This site on a bacterial DUF3791 domain-containing protein poses a mixed chemical problem. Its helices set hydrophobic side chains among charged ones, while its loops expose hydrogen-bonding groups. A binder has to cover the greasy patches without stranding polar groups away from water.

The target sequence is: MTANPILLQKKYARVIECFASNMSISLDDALAFFYHSEVYRLISEGVSDMHCMSDEYLAEELKVEYNTNKLNE

The starting binder is an antibody Fv: VH: EVQLVESGGGLVKPGGSLRLSCAASGFTFSDYSMHWVRQTPEKRLEWVATIDDSVEFIYFPDSVKGRFTISRDNAKNSLYLQMNSLRAEDTAVYYCARVYPYYSGGRIIYNEVWGQGTTVTVSS VL: DIVMTQTPLSLSVTPGQPASISCKSSQRVVSKLGRKFLNWYLQKPGQSPQLLIYYASNRESGVPDRFSGSGSGTDFTLKISRVEAEDVGVYYCMQHMQLPRTFGGGTKVEIK

This is the structural model for those sequences.
């Protein structure tokens, strides 16, 4: 049931890169945001099959979350 | 138009094997995770296999784990389910499905497509 | 596995009248941040299942607004405000909070 940890880390890297590109932010900023995100929490806690969703969809989930949190800064 | 067409079902004895196929068209097959779902004669629905686009993540429930194998051929736009050591309780209509959520205009759009199904009967 | 229990097992409804279907899960299917991993499906006679409602309350494209979903935690409801002839079939809820994805046993809706 649990996804391969090495493959998950590679997946995270692709999603972070896609997110950073979509938002035109640094990889460091994208990485910091990802590891506090709902997307990361769901995947890392084994909720659903979120890890099987496309890199582009997950990056878009992050974009929506990021823009919502930006209003709280 | 998005279409999924299953084939390969038939009558098989317990302990036998079958390979199901799902031919996909109308979308870029290699970009999507794919699933197999079965419906028993009692009309119960069971999710029985998942494979992601990169073949990095594969999932089976305990009921079929170790007996079923899922694979895909992205060049042929085809999804497969290899079923070994078949049991009477594996008798079902088998559907392939594409589940594809995405964002458009700030909201989640869900685009889930199922095939018509192929029937597997496991009987002495 | 999360067990999904639907009630009633069947409904016989006069055309134009409302219908309501309950789905209860053995465990919460809502994340700590509020995402509800609950879908509803309709299987019309002779057809494969089709998605009606995703994430508890969102209608799939092409689904009429007489269909609505609600609920949270372990208790979910599908409502049809005015049942029409094309609404007959078997309705299923499905949770995808925890793998394996699991379906309710179905509710058959008929016109009387």
């Amino acid at each position: 049931m649990t996804a391969n940890p090495i493959l998950l880390q590679k997946k995270y890297a692709r999603v972070i890169e896609c997110f950073a590109s979509n938002m035109s932010i640094s990889l460091d900023d994208a990485l910091a945001f990802f590891y506090h995100s709902e997307v990361y929490r769901l995947i890392s806690e084994g909720v659903s099959d979120m890890h099987c969703m496309s890199d582009e969809y997950l990056a878009e989930e992050l974009k929506v979350e990021y823009n919502t949190n930006k209003l709280n800064e | 138009e998005v279409q999924l067409v299953e084939s390969g079902g038939g009558l098989v004895k317990p302990g036998g094997s079958l390979r199901l196929s799902c031919a996909a068209s109308g979308f870029t097959f290699s970009d999507y995770s794919m699933h197999w779902v079965r419906q028993t004669p009692e009309k119960r629905l069971e999710w029985v296999a998942t494979i992601d686009d990169s073949v990095e993540f594969i999932y089976f429930p305990d009921s079929v784990k170790g007996r079923f194998t899922i694979s895909r051929d992205n060049a042929k736009n085809s999804l497969y389910l290899q079923m070994n050591s078949l049991r009477a309780e594996d008798t079902a209509v088998y559907y392939c499905a594409r589940v594809y959520p995405y964002y458009s205009g700030g909201r989640i759009i869900y685009n889930e497509v199922w095939g018509q199904g192929t029937t597997v009967t496991v009987s002495s | 596995d999360i067990v999904m229990t639907q009630t009633p097992l069947s409904l016989s409804v006069t055309p134009g009248q409302p219908a309501s279907i309950s789905c209860k899960s053995s465990q919460r299917v809502v994340s700590k941040l509020g995402r509800k991993f609950l879908n509803w499906y309709l299987q019309k006679p002779g057809q494969s299942p089709q998605l009606l409602i995703y994430y508890a309350s969102n209608r799939e494209s092409g689904v009429p607004d007489r269909f609505s979903g609600s609920g949270s935690g372990t208790d979910f409801t599908l409502k049809i405000s005015r049942v029409e002839a094309e609404d007959v079939g078997v309705y299923y809820c499905m949770q995808h909070m925890q793998l394996p994805r699991t379906f309710g046993g179905g509710t058959k809706v008929e016109i009387k």

All structures and binding effects here are computed predictions, not measurements. Numbering is sequential along each chain. Binder residues are marked VH or VL, and unmarked residues belong to the target. Each round modifies the best design so far and is compared with it.

Problem 1. Does VL Arg35Lys/Phe37His/Gln98Arg reduce binding to the target?

Solution. Yes, predicted binding falls sharply. Originally VL Arg35 forms salt bridges with Glu38 and Glu61, VL Phe37 covers Leu42, Val47 and Ser48, and VL Gln98 has no lasting contact. The variant cannot be placed reliably, leaving the cause open. The starting design stays.

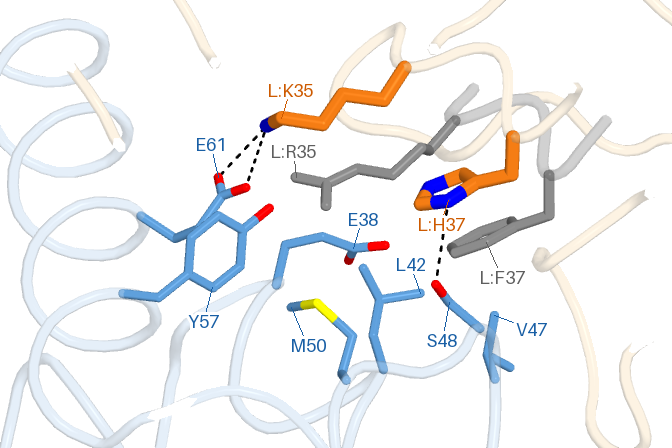
VL Arg35Lys/Phe37His near Glu38, Leu42, Val47 and Glu61, with old side chains gray, new ones orange and target residues blue. Each close-up shows one of several predicted models, with close polar atoms joined by dashes; the description keeps to bonds found in a majority of the models.

Problem 2. Does VH Glu56Tyr/Tyr103Leu improve binding?

Solution. No, it makes modelled binding much worse and is dropped. VH Glu56 pairs with Arg14 and touches Leu7, while VH Tyr103 lies against Tyr57, Glu60 and Val64. The new arrangement is uncertain, but neutral tyrosine cannot replace a salt bridge, a plausible cost.

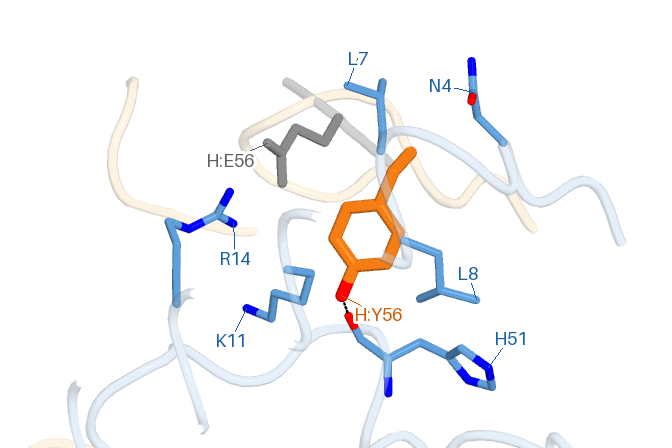
VH Glu56Tyr beside Leu7, Lys11 and Arg14.

Problem 3. In which direction does VH Asp52Met/Glu56Ile push binding?

Solution. Steeply downward, in the prediction. Hydrophobic side chains replace the acids that meet Cys52 and Arg14, and no dependable complex emerges. Depriving Arg14 of its partner may again contribute. Neither substitution is kept.

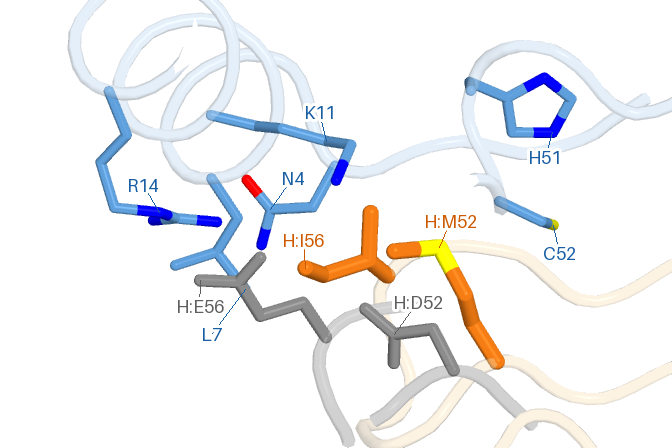
VH Asp52Met/Glu56Ile near Leu7, Arg14 and Cys52.

Problem 4. What verdict would you give VL Arg35Thr/Met97Thr?

Solution. Unfavourable; predicted binding goes far down, so the starting design remains. VL Met97 rests on Val47 and hydrogen-bonds to Ser48, backbone to backbone. Short, branched threonine may fit poorly there, but the charge of VL Arg35 disappears too, and the variant's position is unresolved.

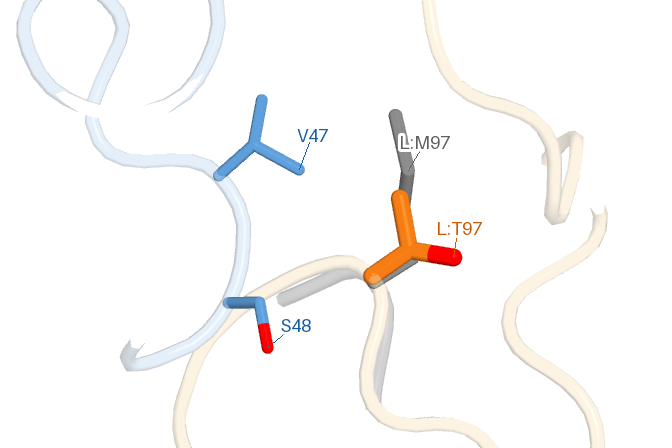
VL Met97Thr, overlaid on the earlier pose, beside Val47 and Ser48.

Problem 5. Does VH Ser54Lys with VL Leu99Thr reduce binding?

Solution. No, it increases predicted binding, and both substitutions carry forward. Where serine had no stable contact, VH Lys54 forms a salt bridge with Asp55, though it also lies against the like-charged Arg14. VL Thr99 keeps leucine's contact with Met1 but releases Ser48 and Asp49. The new ion pair may outweigh the repulsion, although neither substitution is tested alone.

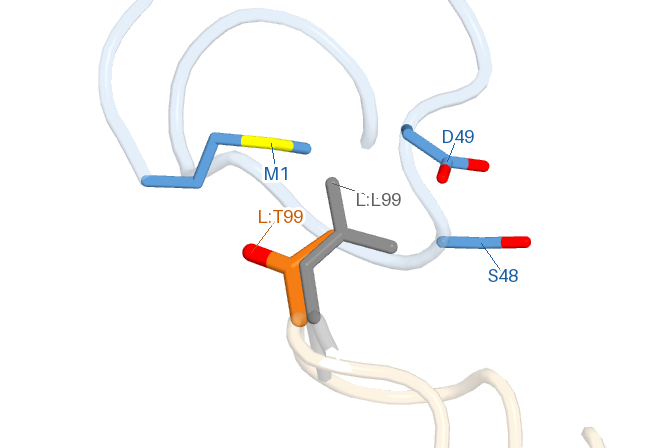
VL Leu99Thr with Met1, Ser48 and Asp49.

Problem 6. Does VH Ser33Pro/Tyr103Ser/Ile109Tyr improve binding?

Solution. Yes, computed binding improves, and all three are retained. VH Pro33 nestles against Cys52, whose backbone the serine hydrogen-bonded. VH Ser103 adds a hydrogen bond to Glu60, which tyrosine simply touched, suggesting that a short hydroxyl group suits this carboxylate. VH position 109 makes no consistent contact before or after. The credit belongs to the set.

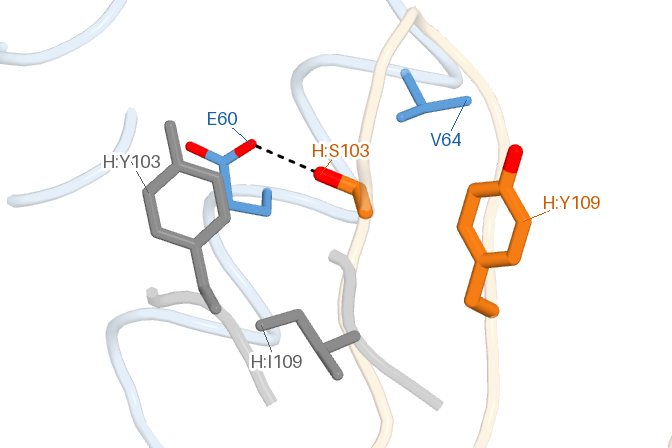
VH Tyr103Ser/Ile109Tyr with Glu60 and Val64, the old binder overlaid on the new pose.

Problem 7. In which direction does VH Tyr102Asn/Ile108Leu with VL Ser31Ala push binding?

Solution. Nowhere; predicted binding stays about level, and the set is not adopted. VH Leu108 adds Tyr57 and Glu60 to isoleucine's contacts with Glu61 and Val64. VH position 102 only grazes Tyr57 either way, and VL Ala31 brushes Glu45 as well as Leu42. Broader contact brings no evident net gain.

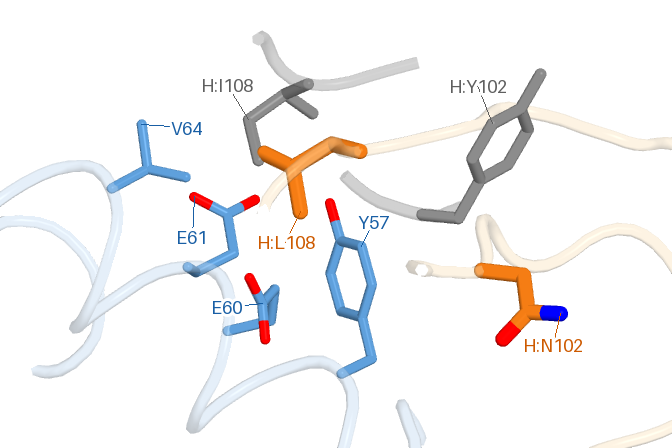
VH Tyr102Asn/Ile108Leu near Tyr57, Glu60, Glu61 and Val64.

Problem 8. What verdict would you give VL Phe37Trp/Thr99Gln/Arg101Asp?

Solution. Unfavourable; modelled binding drops greatly, and the set is discarded. VL Asp101 loses arginine's salt bridge to Asp49, a charge reversal that probably hurts even though VL Gln99 gains a hydrogen bond to that acid. The bulkier VL Trp37 also shifts from Leu42 and Val47 to Ser48 and Met50.

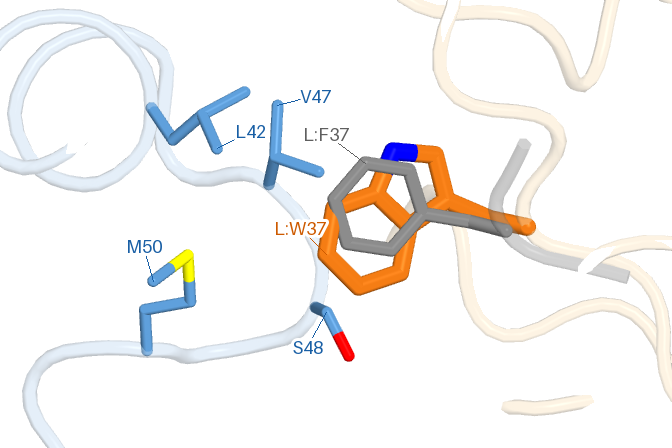
VL Phe37Trp among Leu42, Val47, Ser48 and Met50.

Problem 9. Does VH Pro101Asn with VL Lys32Arg/Thr99Leu reduce binding?

Solution. No, predicted binding roughly holds. VH Asn101 preserves proline's contacts with Met53 and Tyr57, VL Arg32 turns a glancing approach to Glu45 into a salt bridge, and VL Leu99 regains Ser48 and Asp49. VL Leu33 leaves Arg41. With no net benefit, the best design so far stands.

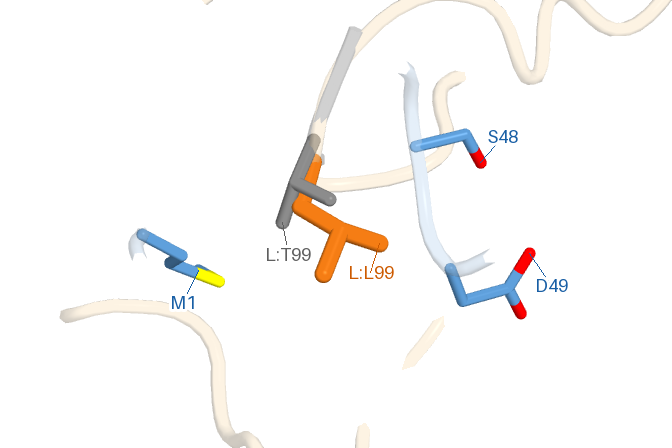
VL Thr99Leu beside Met1, Ser48 and Asp49.

Problem 10. Does VH Pro33Tyr/Asp53Tyr/Ser103Lys improve binding?

Solution. No, computed binding is far worse, and none is kept. VH Tyr33 reaches beyond Cys52 to Asp49 and Met53, VH Tyr53 gains hydrogen bonds to Asp55, and VH Lys103 trades the Glu60 hydrogen bond for a Glu61 salt bridge. However, VH Lys54 loses its pairing with Asp55. The larger side chains may displace better interactions than they create.

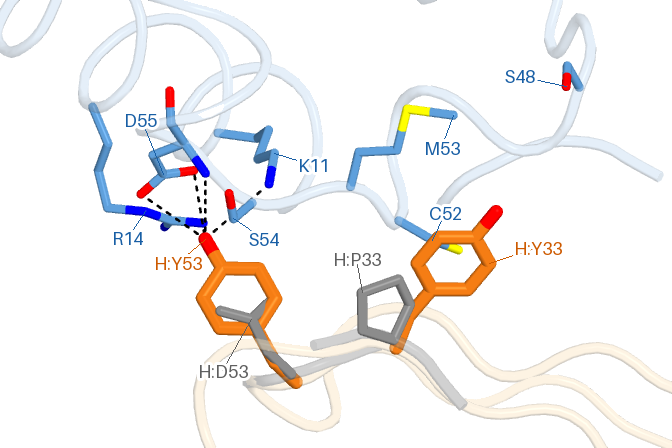
VH Pro33Tyr/Asp53Tyr near Cys52, Met53, Ser54 and Asp55.

Problem 11. In which direction does VH Phe57Leu/Tyr59Leu push binding?

Solution. Far downward, by prediction, so both rings stay. VH Phe57 covers Ala3, Leu7, Leu8 and His51; leucine gains Cys52 but misses Leu7. VH Leu59 cannot make tyrosine's hydrogen bond to His51. Flat aromatic rings seem to suit this surface, though their separate contributions are unknown.

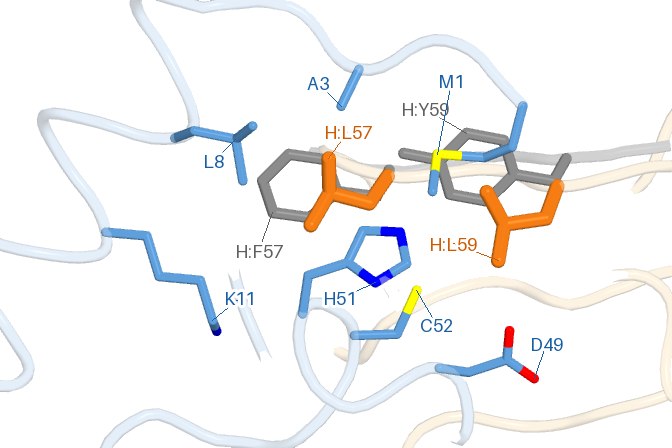
VH Phe57Leu/Tyr59Leu with Met1, Ala3, Leu8 and His51.

Problem 12. What verdict would you give VH Asp52Val/Glu56Trp/Pro101Phe?

Solution. Unfavourable; expected binding falls steeply, and the set is dropped. These positions previously met Cys52, Leu7 and Arg14, and Met53 and Tyr57, respectively. Added bulk and the missing Arg14 salt bridge are possible causes, but there is no trustworthy structure to inspect.

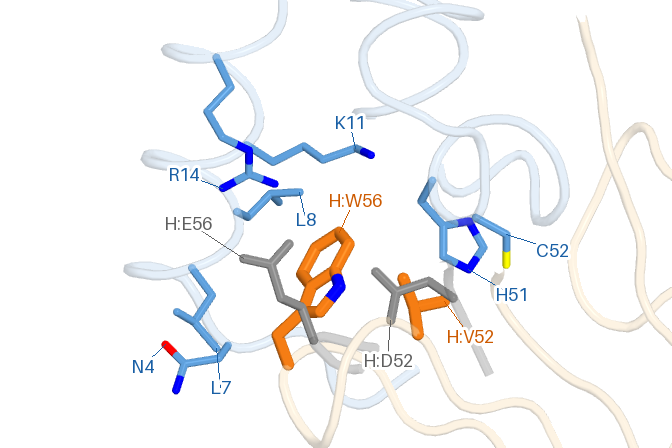
VH Asp52Val/Glu56Trp near Leu7, Arg14 and Cys52.

Problem 13. Does VH Glu56Asn/Ser103Asp with VL Thr99Leu reduce binding?

Solution. Yes, it reduces predicted binding and is not retained. VH Asn56 loses the Arg14 salt bridge and merely skims the target's N-terminal end. VH Asp103 leaves Glu60 for Tyr57, perhaps through repulsion between acids, while VL Leu99 meets Gly46 instead of Met1. VH Lys54 also loses its bridge to Asp55.

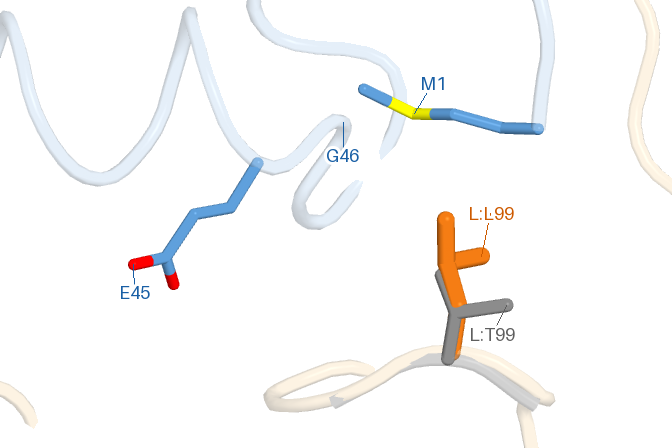
VL Thr99Leu with Met1, Glu45 and Gly46, the old binder overlaid on the new pose.

Problem 14. Does VH Pro33Trp/Thr50Val with VL Phe37Tyr improve binding?

Solution. No, modelled binding is much worse, and all three are discarded. VH Pro33 sits against Cys52, which VH Thr50 lightly brushes, and VL Phe37 covers Leu42 and Val47. Tryptophan might crowd the first patch and a hydroxyl disturb the second, but the variant's placement is too uncertain to tell.

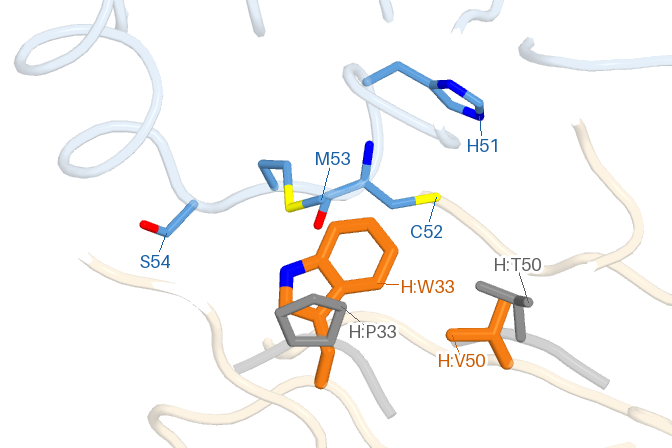
VH Pro33Trp/Thr50Val near His51, Cys52 and Met53.

Problem 15. In which direction does VH Asp31Ser with VL Leu33Lys/Arg35Lys push binding?

Solution. Strongly upward, in the prediction, and all three carry forward. VH Ser31 still only grazes Ser54. VL Lys33 keeps Glu38 but leaves Arg41, and VL Lys35 gives up Leu42 and the salt bridges to Glu38 and Glu61. These local changes do not explain the gain. The interface may settle better overall, since VH Pro33 now reaches Met53, VH Asp53 meets Ser54, and VH Tyr102 lies against Leu42.

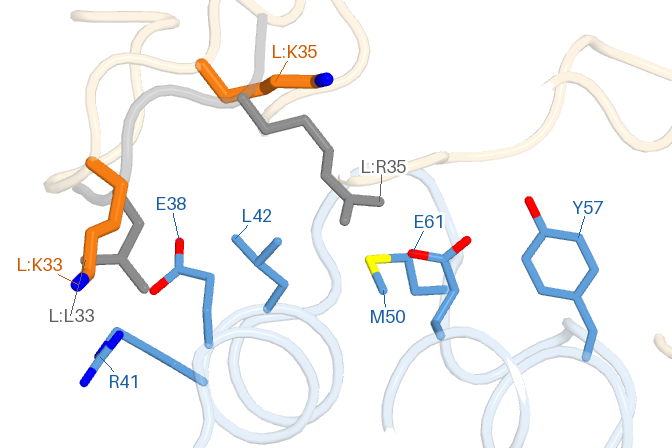
VL Leu33Lys/Arg35Lys near Glu38, Arg41, Leu42 and Glu61.

Problem 16. What verdict would you give VH Tyr102Phe with VL His96Leu?

Solution. Unfavourable; predicted binding goes far down, and neither is kept. VH Tyr102 contacts Leu42, Met50 and Glu61, with a backbone hydrogen bond to Tyr57, whereas phenylalanine makes no lasting contact. VL Leu96 still bonds to Ser48 through its backbone but loses histidine's side-chain hydrogen bond and packing. Either polar group may matter.

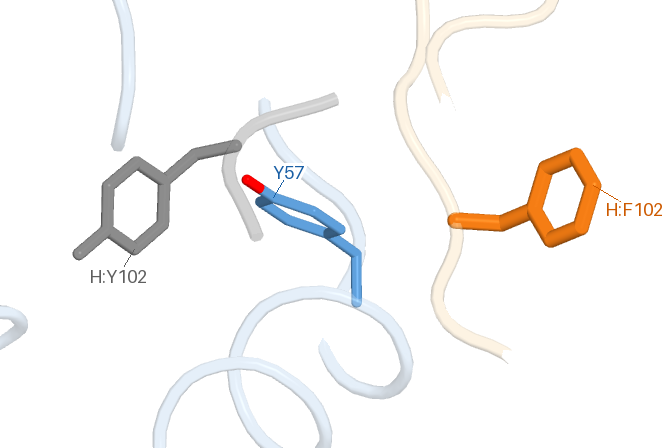
VH Tyr102Phe beside Tyr57, the old binder overlaid on the new pose.

The best design overall comes from round 15 and is predicted to bind far better than the start. It carries VH Asp31Ser/Ser33Pro/Ser54Lys/Tyr103Ser/Ile109Tyr and VL Leu33Lys/Arg35Lys/Leu99Thr.

Its sequence is: VH: EVQLVESGGGLVKPGGSLRLSCAASGFTFSSYPMHWVRQTPEKRLEWVATIDDKVEFIYFPDSVKGRFTISRDNAKNSLYLQMNSLRAEDTAVYYCARVYPYSSGGRIYYNEVWGQGTTVTVSS VL: DIVMTQTPLSLSVTPGQPASISCKSSQRVVSKKGKKFLNWYLQKPGQSPQLLIYYASNRESGVPDRFSGSGSGTDFTLKISRVEAEDVGVYYCMQHMQTPRTFGGGTKVEIK

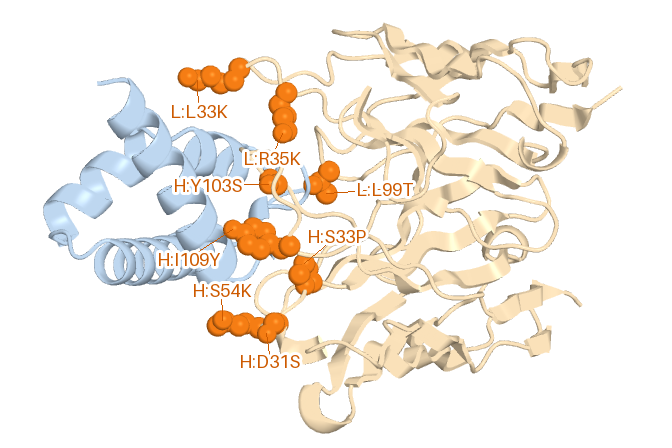
The final complex, with the target pale blue, the binder pale orange and side chains that differ from the start as orange spheres.

What does this target want? Because substitutions always come in groups, lessons about single positions are inferences. The predictions favour matched charges: an acid at VH 56 for Arg14, lysine at VH 54 for Asp55, and arginine at VL 101 for Asp49. They favour aromatic cover from VH Phe57 over Leu7, Leu8 and His51, from VL Phe37 over Leu42 and Val47, and, in the final arrangement, from VH Tyr102 over Leu42 and Met50. Compact VH Pro33 fits against Cys52 and Met53, while polar VL His96, VL Thr99 and VH Ser104 hydrogen-bond to Ser48, Asp49 and Glu61, respectively.

Not every salt bridge is needed, as those of VL Arg35 prove expendable in the models. The predictions do disfavour every combination tried that removes the VH 56 acid, reverses the VL 101 charge, replaces VL Phe37, strips the rings from VH 57 and 59, or puts a large aromatic side chain at VH 33.